# Designing a minibinder against DsrE

The target is the sulfur reduction protein DsrE from an unclassified Nitrospirota.

Target sequence: MKHVVVAIRSSPLTTTRVHEGFRMALGLTLSNHQVTVAYTGDGAGAALALDGETVQRPGLADSLDLFEACKIREIVEREALLPAQRDGVRRQVQPVDRAGLLDLFAQADVVIPW

Starting binder: GLEELEELAEKLADYLGKEVSPNAKRIIEEALKRFKKNEKKARRMIRFVLELVIEMVPEEEKEKYREALKLF

This is the structural model for those sequences.
Amino acid sequence: MKHVVVAIRSSPLTTTRVHEGFRMALGLTLSNHQVTVAYTGDGAGAALALDGETVQRPGLADSLDLFEACKIREIVEREALLPAQRDGVRRQVQPVDRAGLLDLFAQADVVIPW
Amino acid sequence: GLEELEELAEKLADYLGKEVSPNAKRIIEEALKRFKKNEKKARRMIRFVLELVIEMVPEEEKEKYREALKLF
């Protein structure tokens, strides 16, 4: 068992990398690891509630529906959120400041930047 | 039907718990519990987990999970 952080750095509006990152987080959990998904930089947009535009990626919603079953912890770097985004963060995502994020990275066994 | 899905999913969960990991068993059980009132979605979630299992196991083990996928 290892604690793995998957650091999502890309917007779901511009790339498919977020979906791939979510699948990786699920796979690591299936491999009996403890996984945290951390939304940083441009990836902060993936912490927001899904809307009609994100439904063009139906696997994205399915992945998120499994995160609670997988006990995947979701955090978002507070400093990466635009002011307009702060009220749209999904309830299950915990905002943390940059210092807390860096502490998480330091404590993890593996950090996978995605 | 739902009763058939529950029976198949419980057997799959027990099998994955032994062959893959305790987390794999738990994830199937939780997916069934969370989505049992929507059989189509429950089947989709279980297939999604099986597809992930197929990706992570050695090539010689993939076929048994591909066969299991056909039941959902």

Every structure and verdict here reflects how a predictive model sees the interface, and none is a laboratory measurement.

## 1. p.Arg44Lys

Arg44, in the binder's third helix, rests against target Asp62 and forms a salt bridge with it. Substituting lysine is predicted to be deleterious, so the starting design remains the running best. Lys44 keeps both the packing and the salt bridge, so the contacts do not explain the loss. Possibly arginine's broad guanidinium group engages the carboxylate better than a single amino group can.

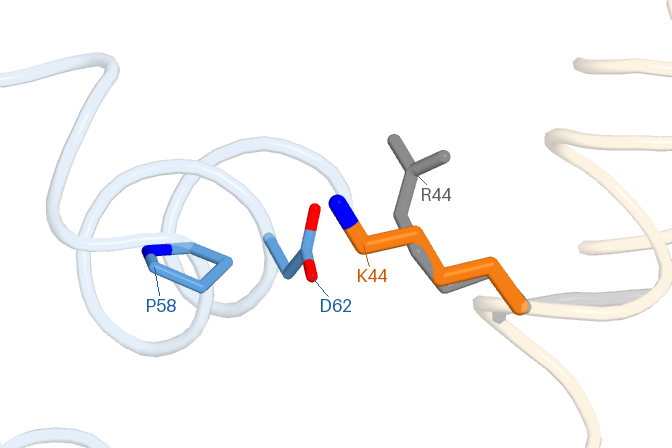
Binder p.Arg44Lys near target Pro58 and Asp62, with the old side chain in gray, the new one in orange and target residues in blue. Each close-up shows one of several predicted models, with close polar atoms joined by dashes; the text goes by what most predictions agree on, which may be fewer bonds.

## 2. p.Ile28Leu

Ile28 lies in the binder's second helix and has no consistent contact with the target. The leucine candidate scores below the running best. Leu28 does not engage the target either, but binder Val49 loses its packing against target Leu30. The effect may be indirect, with the different branching shifting how the binder's helices sit together.

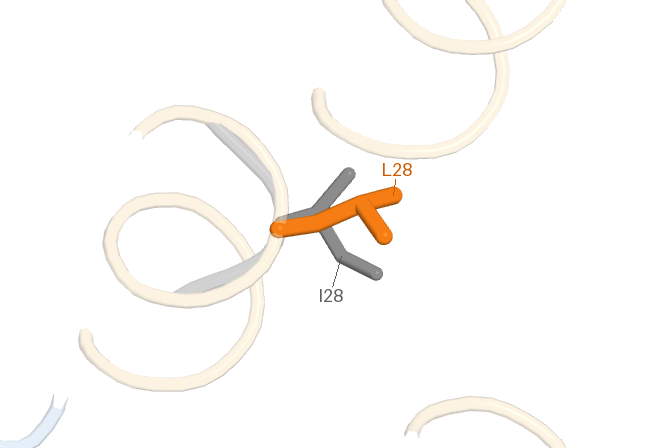
Binder p.Ile28Leu, with no target residue near enough to draw.

## 3. p.Ala24Met

Binder Ala24, in the second helix, only grazes target Leu30. Methionine here is predicted to be severely damaging, and the complex can no longer be modelled with confidence. A likely reading is that there is room for a methyl group but not for a long side chain. A residue with little contact is not necessarily next to empty space.

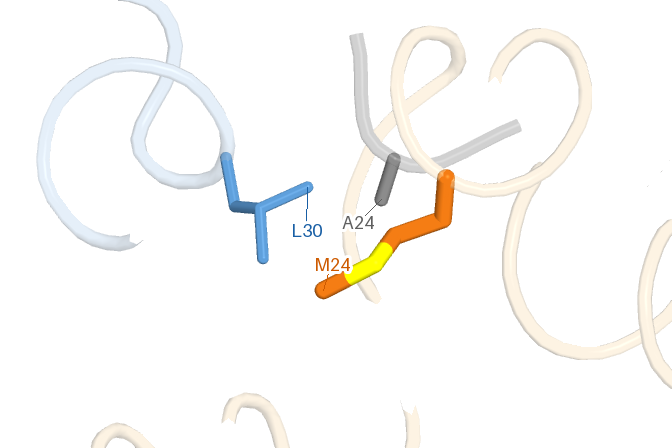
Binder p.Ala24Met beside target Leu30.

## 4. p.Met45Gln

Met45, in the binder's third helix, packs against target Asp62 and Leu66. With glutamine, the candidate scores far below the running best. Gln45 still reaches Leu66 but lets go of Asp62, while binder Ser21 and Asn23 stop packing against target Asn32. Although the two side chains are similar in length, a polar amide is probably a poor replacement for a hydrophobic thioether against a leucine.

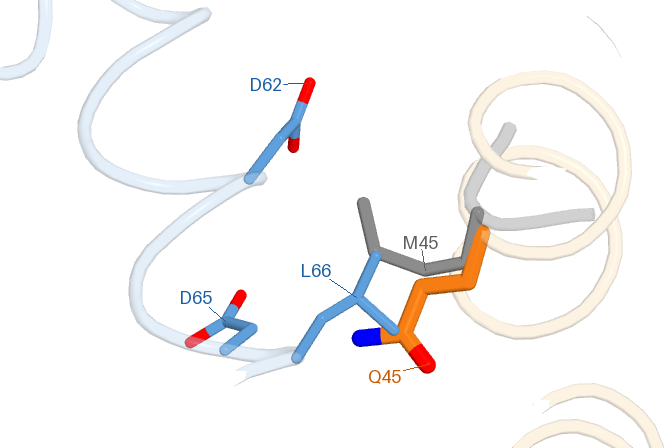
Binder p.Met45Gln with target Asp62, Asp65 and Leu66.

## 5. p.Phe48Tyr

From the binder's third helix, Phe48 makes broad contact with target Arg23, Leu26, Asp62, Ser63 and Leu66. Tyrosine is predicted to be beneficial, and this candidate becomes the running best. Tyr48 retains all of that packing and adds a hydrogen bond to Ser63. The gain plausibly comes from giving the new hydroxyl a polar partner while leaving the ring against the leucines.

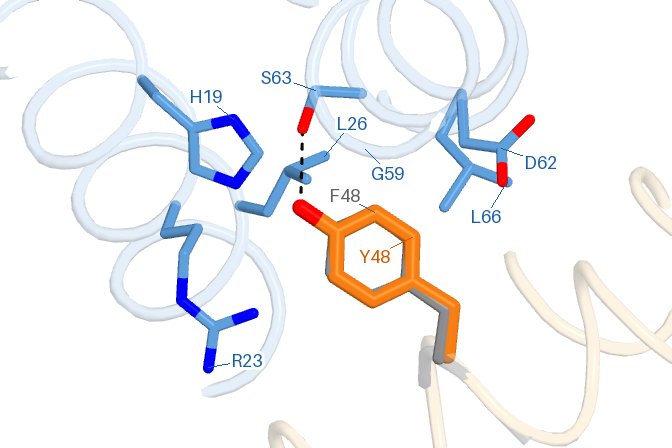
Binder p.Phe48Tyr among target His19, Arg23, Leu26, Gly59, Asp62, Ser63 and Leu66.

## 6. p.Glu30Ile

Binder Glu30, in the second helix, leans on target Ala69. Changing it to isoleucine is predicted to be strongly deleterious. Ile30 still touches Ala69, and the visible loss is elsewhere, in the packing of binder Ser21 on target Asn32. That hardly accounts for so large a drop. Perhaps the site favors a flexible, water-friendly side chain, or the glutamate helps stabilize the binder's own helix.

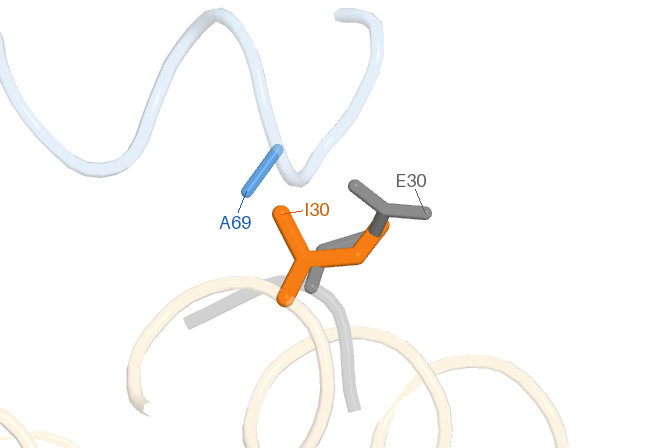
Binder p.Glu30Ile next to target Ala69.

## 7. p.Ile27Val

In the running best, Ile27 of the binder's second helix packs against target Thr29, Leu30 and Cys70. Trimming it to valine is predicted to be advantageous, and the running best now carries both Val27 and Tyr48. Valine keeps Leu30 and Cys70 but gives up Thr29, and binder Asn23 gains a hydrogen bond to the backbone of target His33. A slightly smaller hydrophobic residue may let this end of the helix settle more comfortably against the target's loop.

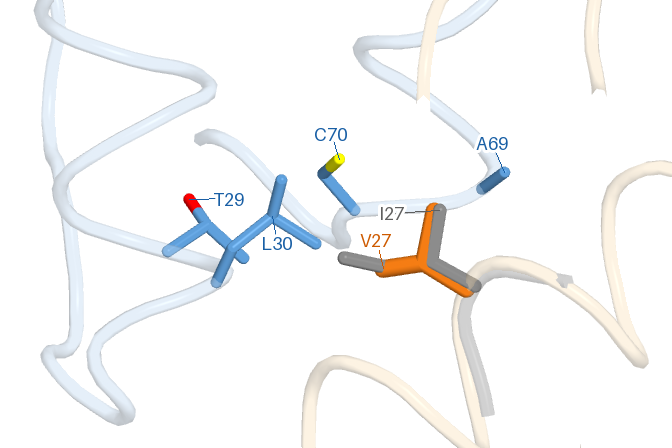
Binder p.Ile27Val with target Thr29, Leu30, Ala69 and Cys70.

## 8. p.Arg44Trp

This mutation returns to binder Arg44, the salt-bridge partner of target Asp62, and installs tryptophan. The candidate scores far below the running best. Trp44 packs against Asp62 and hydrogen-bonds to it, but the charge pairing is gone. Taken with the lysine result, this suggests that positive charge matters here and that arginine presents it in the more suitable shape.

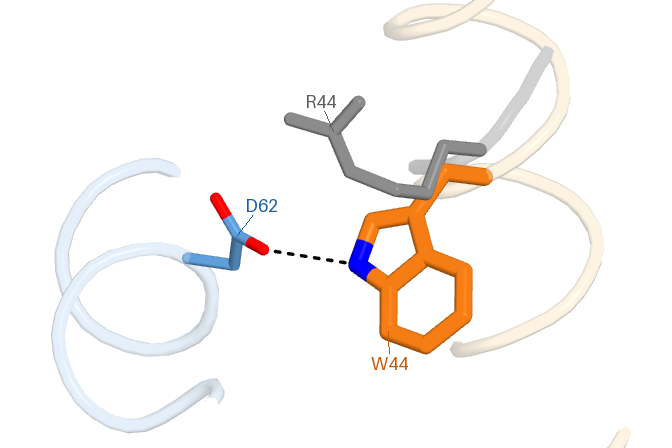
Binder p.Arg44Trp facing target Asp62.

## 9. p.Leu52Gln

Leu52, in the binder's third helix, lies against target Arg23, Leu26 and Leu30. Glutamine is predicted to be damaging. Gln52 hydrogen-bonds to Arg23, including its backbone, and stays on Leu30, but no longer packs against Leu26 or Arg23. The new polar bonds apparently do not repay the lost hydrophobic fit, perhaps because the amide must shed water to make them.

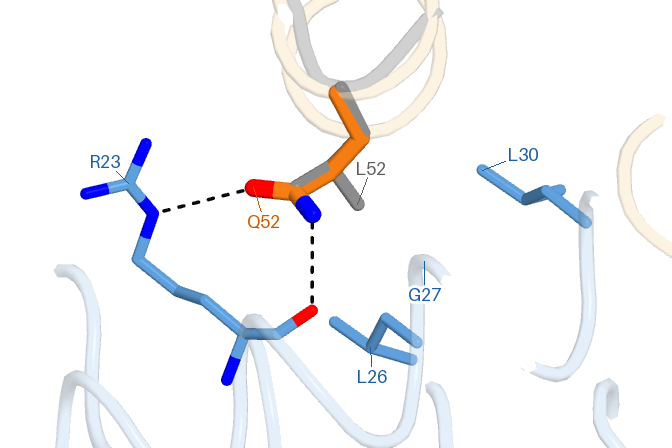
Binder p.Leu52Gln with target Arg23, Leu26, Gly27 and Leu30.

## 10. p.Leu52Trp

Here tryptophan replaces binder Leu52 on the same patch of target Arg23, Leu26 and Leu30. The prediction is strongly deleterious. Trp52 contacts Gly27 and Leu30, leaving Arg23 and Leu26 behind. Farther away, binder Ser21 comes off target Asn32, and binder Asn23 loses its backbone-mediated hydrogen bonds with target Asn32 and His33. The large ring probably fits badly enough to shift the whole binder.

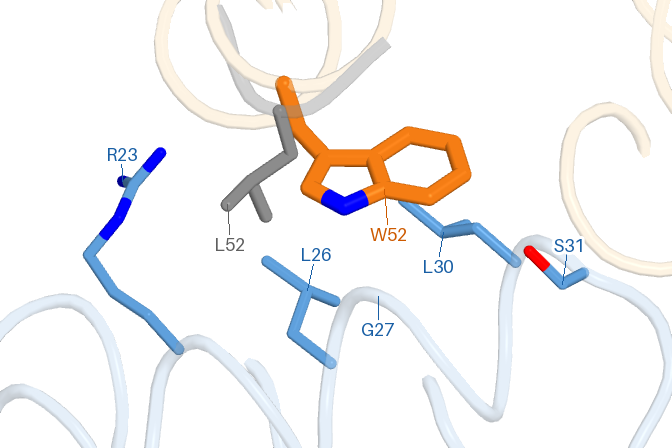
Binder p.Leu52Trp with target Arg23, Leu26, Gly27, Leu30 and Ser31.

## 11. p.Arg34Ile

Arg34, in the binder's second helix, packs along target Glu68 and Ala69 and forms a salt bridge with Glu68. The isoleucine candidate scores below the running best. Ile34 makes no lasting target contact, presumably lacking both the reach and the charge. Binder Val27 trades target Leu30 for Ala69, binder Phe35 leaves target Asp65, and binder Asn23 loses its backbone hydrogen bond to target Asn32. The arginine may therefore help position the entire helix.

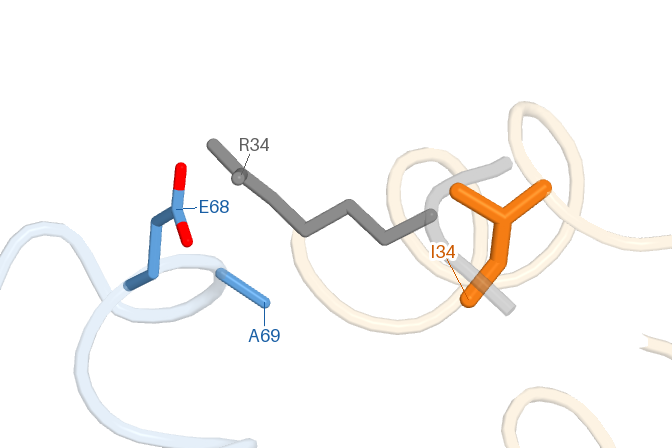
Binder p.Arg34Ile near target Glu68 and Ala69.

## 12. p.Met56Phe

Met56, in the binder's third helix, covers target Leu30 and Ser31. Phenylalanine is predicted to be deleterious. Phe56 loses both partners and lies against target Gly27 instead. The rigid ring seems unable to follow the surface as an aliphatic chain can, so being hydrophobic is not enough.

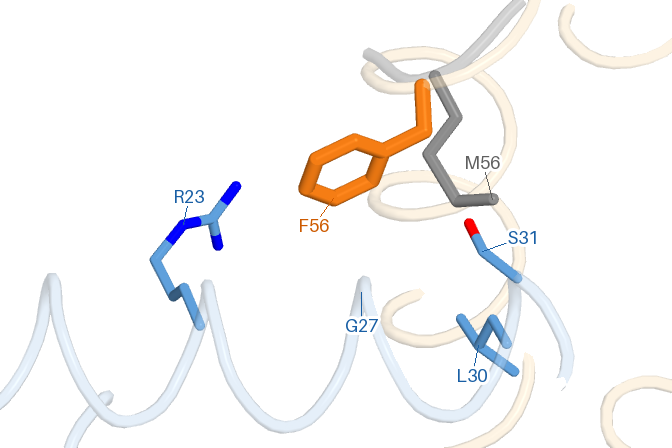
Binder p.Met56Phe with target Arg23, Gly27, Leu30 and Ser31.

## 13. p.Met56Ile

Binder Met56, with its contacts to target Leu30 and Ser31, now becomes isoleucine. This is predicted to be tolerated, scoring about level with the running best, which keeps methionine. Ile56 holds Leu30 but not Ser31, and binder Arg44 loses its packing on target Asp62. The comparison with phenylalanine suggests that Leu30 is the more important partner for this position.

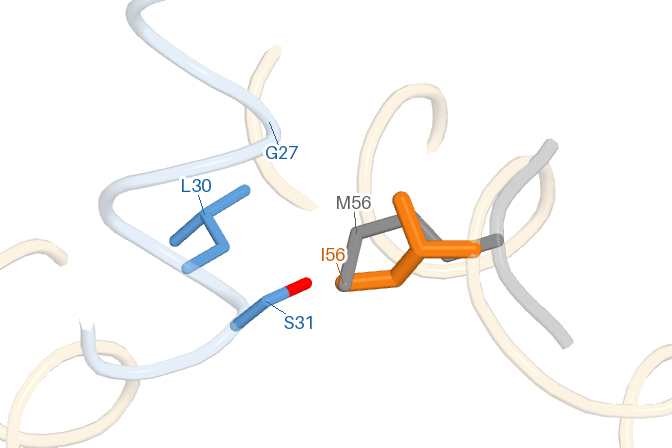
Binder p.Met56Ile with target Gly27, Leu30 and Ser31.

## 14. p.Leu52Ile

Isoleucine is next tried in place of binder Leu52, which touches target Arg23, Leu26 and Leu30. The mutation is predicted to be neutral and is not carried forward. Ile52 gives up Arg23 but stays on both leucines. Since glutamine and tryptophan each lose Leu26, covering Leu26 and Leu30 together looks like the main job of this residue.

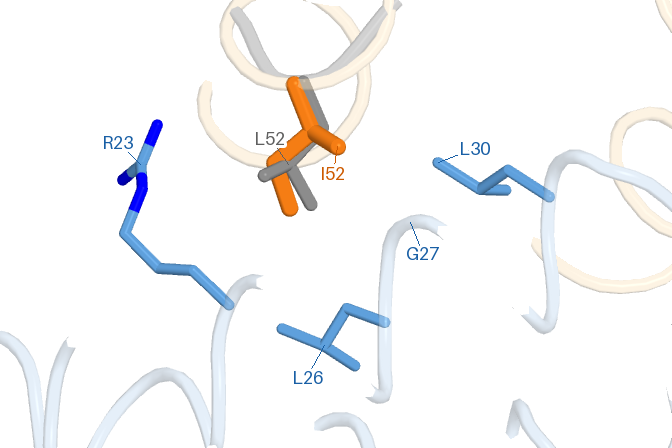
Binder p.Leu52Ile with target Arg23, Leu26, Gly27 and Leu30.

## 15. p.Leu52Asn

Asparagine takes the place of binder Leu52 against target Arg23, Leu26 and Leu30. This candidate falls far below the running best. Asn52 reaches only Leu30. Binder Val49 also loses target Leu66, and binder Asn23 loses its backbone-mediated hydrogen bonds with target Asn32 and His33. Asparagine resembles leucine in outline, but it probably brings glutamine's polarity problem without the length to bond with Arg23 in compensation.

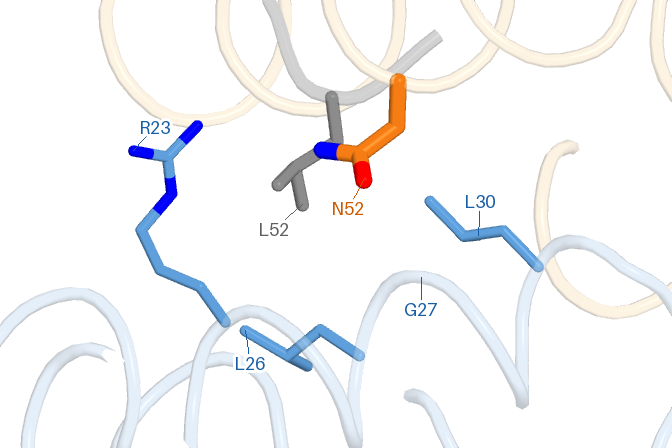
Binder p.Leu52Asn with target Arg23, Leu26, Gly27 and Leu30.

## 16. p.Val27Lys

Binder Val27 nestles against target Leu30 and Cys70. Lysine is predicted to be severely damaging, leaving no reliable bound arrangement from which to read contacts. A long, charged side chain would be costly to bury among these nonpolar neighbors. That fits the earlier preference for valine over isoleucine, since both results point to a snug hydrophobic site.

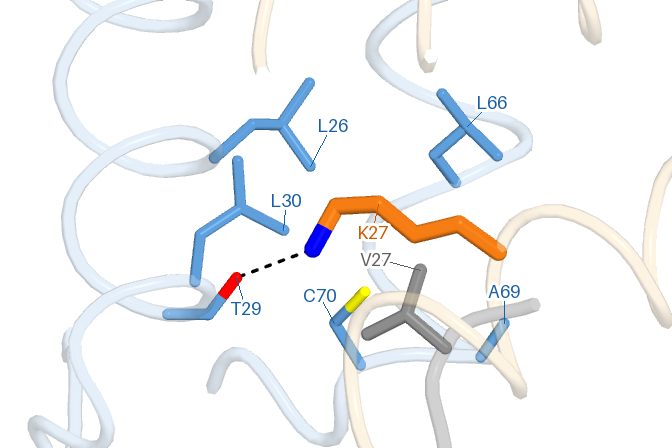
Binder p.Val27Lys with target Leu26, Thr29, Leu30, Leu66, Ala69 and Cys70.

## 17. p.Ala31Asp

Ala31, in the binder's second helix, brushes target Leu66 and Ala69. The aspartate candidate scores far below the running best, and its placement on the target is uncertain. The mutation likely forces a carboxylate into a tight, nonpolar gap. Repulsion from nearby target Glu68 could add to the penalty.

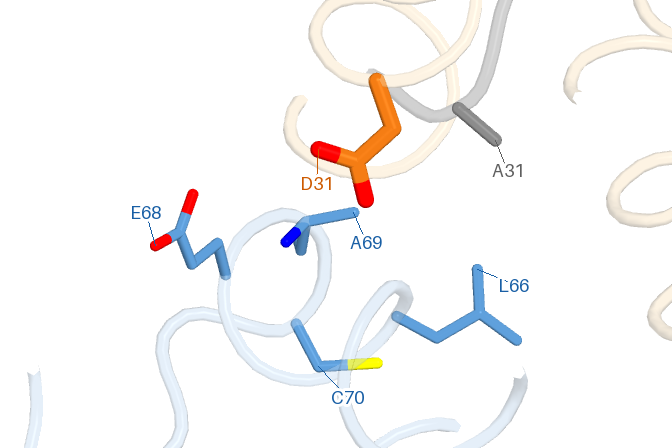
Binder p.Ala31Asp laid onto the earlier design's pose, with target Leu66, Glu68, Ala69 and Cys70.

## 18. p.Ala31Gln

The same binder alanine, in light contact with target Leu66 and Ala69, is changed to glutamine. This is predicted to be strongly deleterious. Despite its length, Gln31 still only skims those residues. Binder Ser21 loses its packing on target Asn32, and binder Asn23 loses its backbone-mediated hydrogen bonds with target Asn32 and His33. Negative charge alone thus cannot explain the sensitivity of this site. Added bulk, polarity or both are the likelier cause.

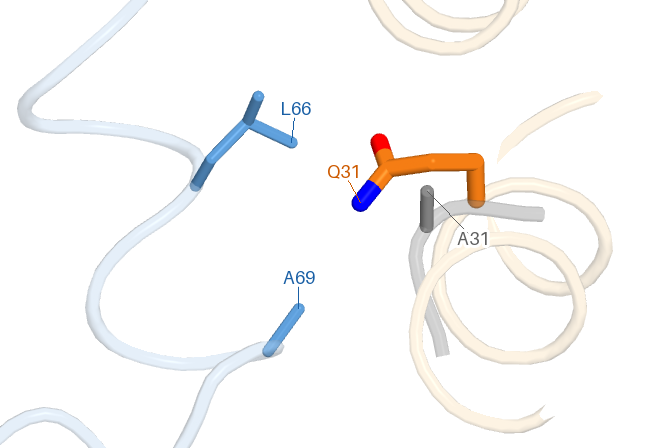
Binder p.Ala31Gln beside target Leu66 and Ala69.

## 19. p.Phe35Tyr

Phe35, in the binder's second helix, rests on target Asp65. Tyrosine is predicted to be neutral, so the running best keeps phenylalanine. Tyr35 hydrogen-bonds to the backbone of Asp65 but no longer packs against it. One interaction seems simply to replace the other, whereas the same substitution at position 48 adds a bond while preserving the packing.

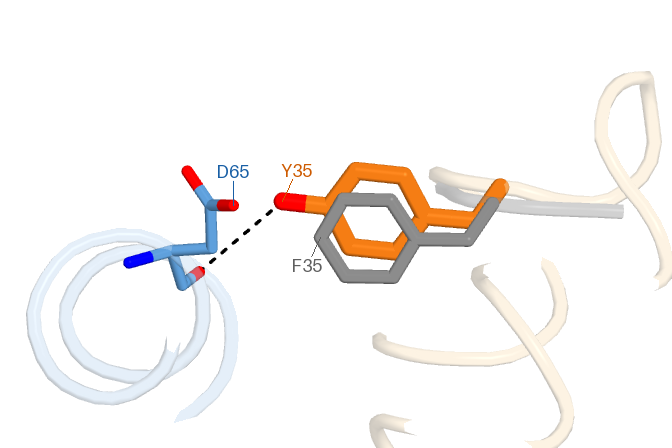
Binder p.Phe35Tyr next to target Asp65.

## The best design and what the target favors

The best design overall is p.Ile27Val + p.Phe48Tyr. It scores above the starting binder, and its interface is predicted with confidence.

Final binder: GLEELEELAEKLADYLGKEVSPNAKRVIEEALKRFKKNEKKARRMIRYVLELVIEMVPEEEKEKYREALKLF

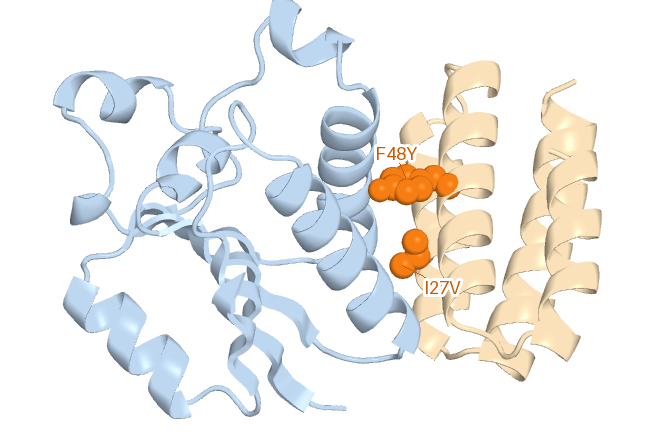
The whole final complex, with the target in pale blue, the binder in pale orange and the side chains that differ from the start as orange spheres.

The predictions favor a closely fitted hydrophobic center over target Leu26, Leu30, Leu66 and Cys70. On the binder, that means a small valine at 27, methionine at 45, leucine or isoleucine at 52, and methionine or isoleucine at 56, with Val49 also packing here. Tyrosine is preferred at 48, where it covers the leucines and bonds to target Ser63. At 35, phenylalanine and tyrosine serve about equally.

Around that center, the predictions favor binder Arg44 opposite target Asp62 and binder Arg34 opposite target Glu68. Binder Lys41 and Glu55 form further salt bridges with target Asp65 and Arg23, though neither is varied here. Binder Ser21 and Asn23, also untested, hold the target around Asn32 and His33, and their contacts slip in several of the poorest candidates.

The changes to avoid, on these predictions, are polar or charged residues at binder positions 27, 45 and 52, large rings at 44, 52 and 56, and bulkier replacements for Ala24 and Ala31. Binder Ile28 and Glu30 are also best retained despite having little or no target contact. Extra hydrogen bonds appear to help when the surrounding packing is preserved.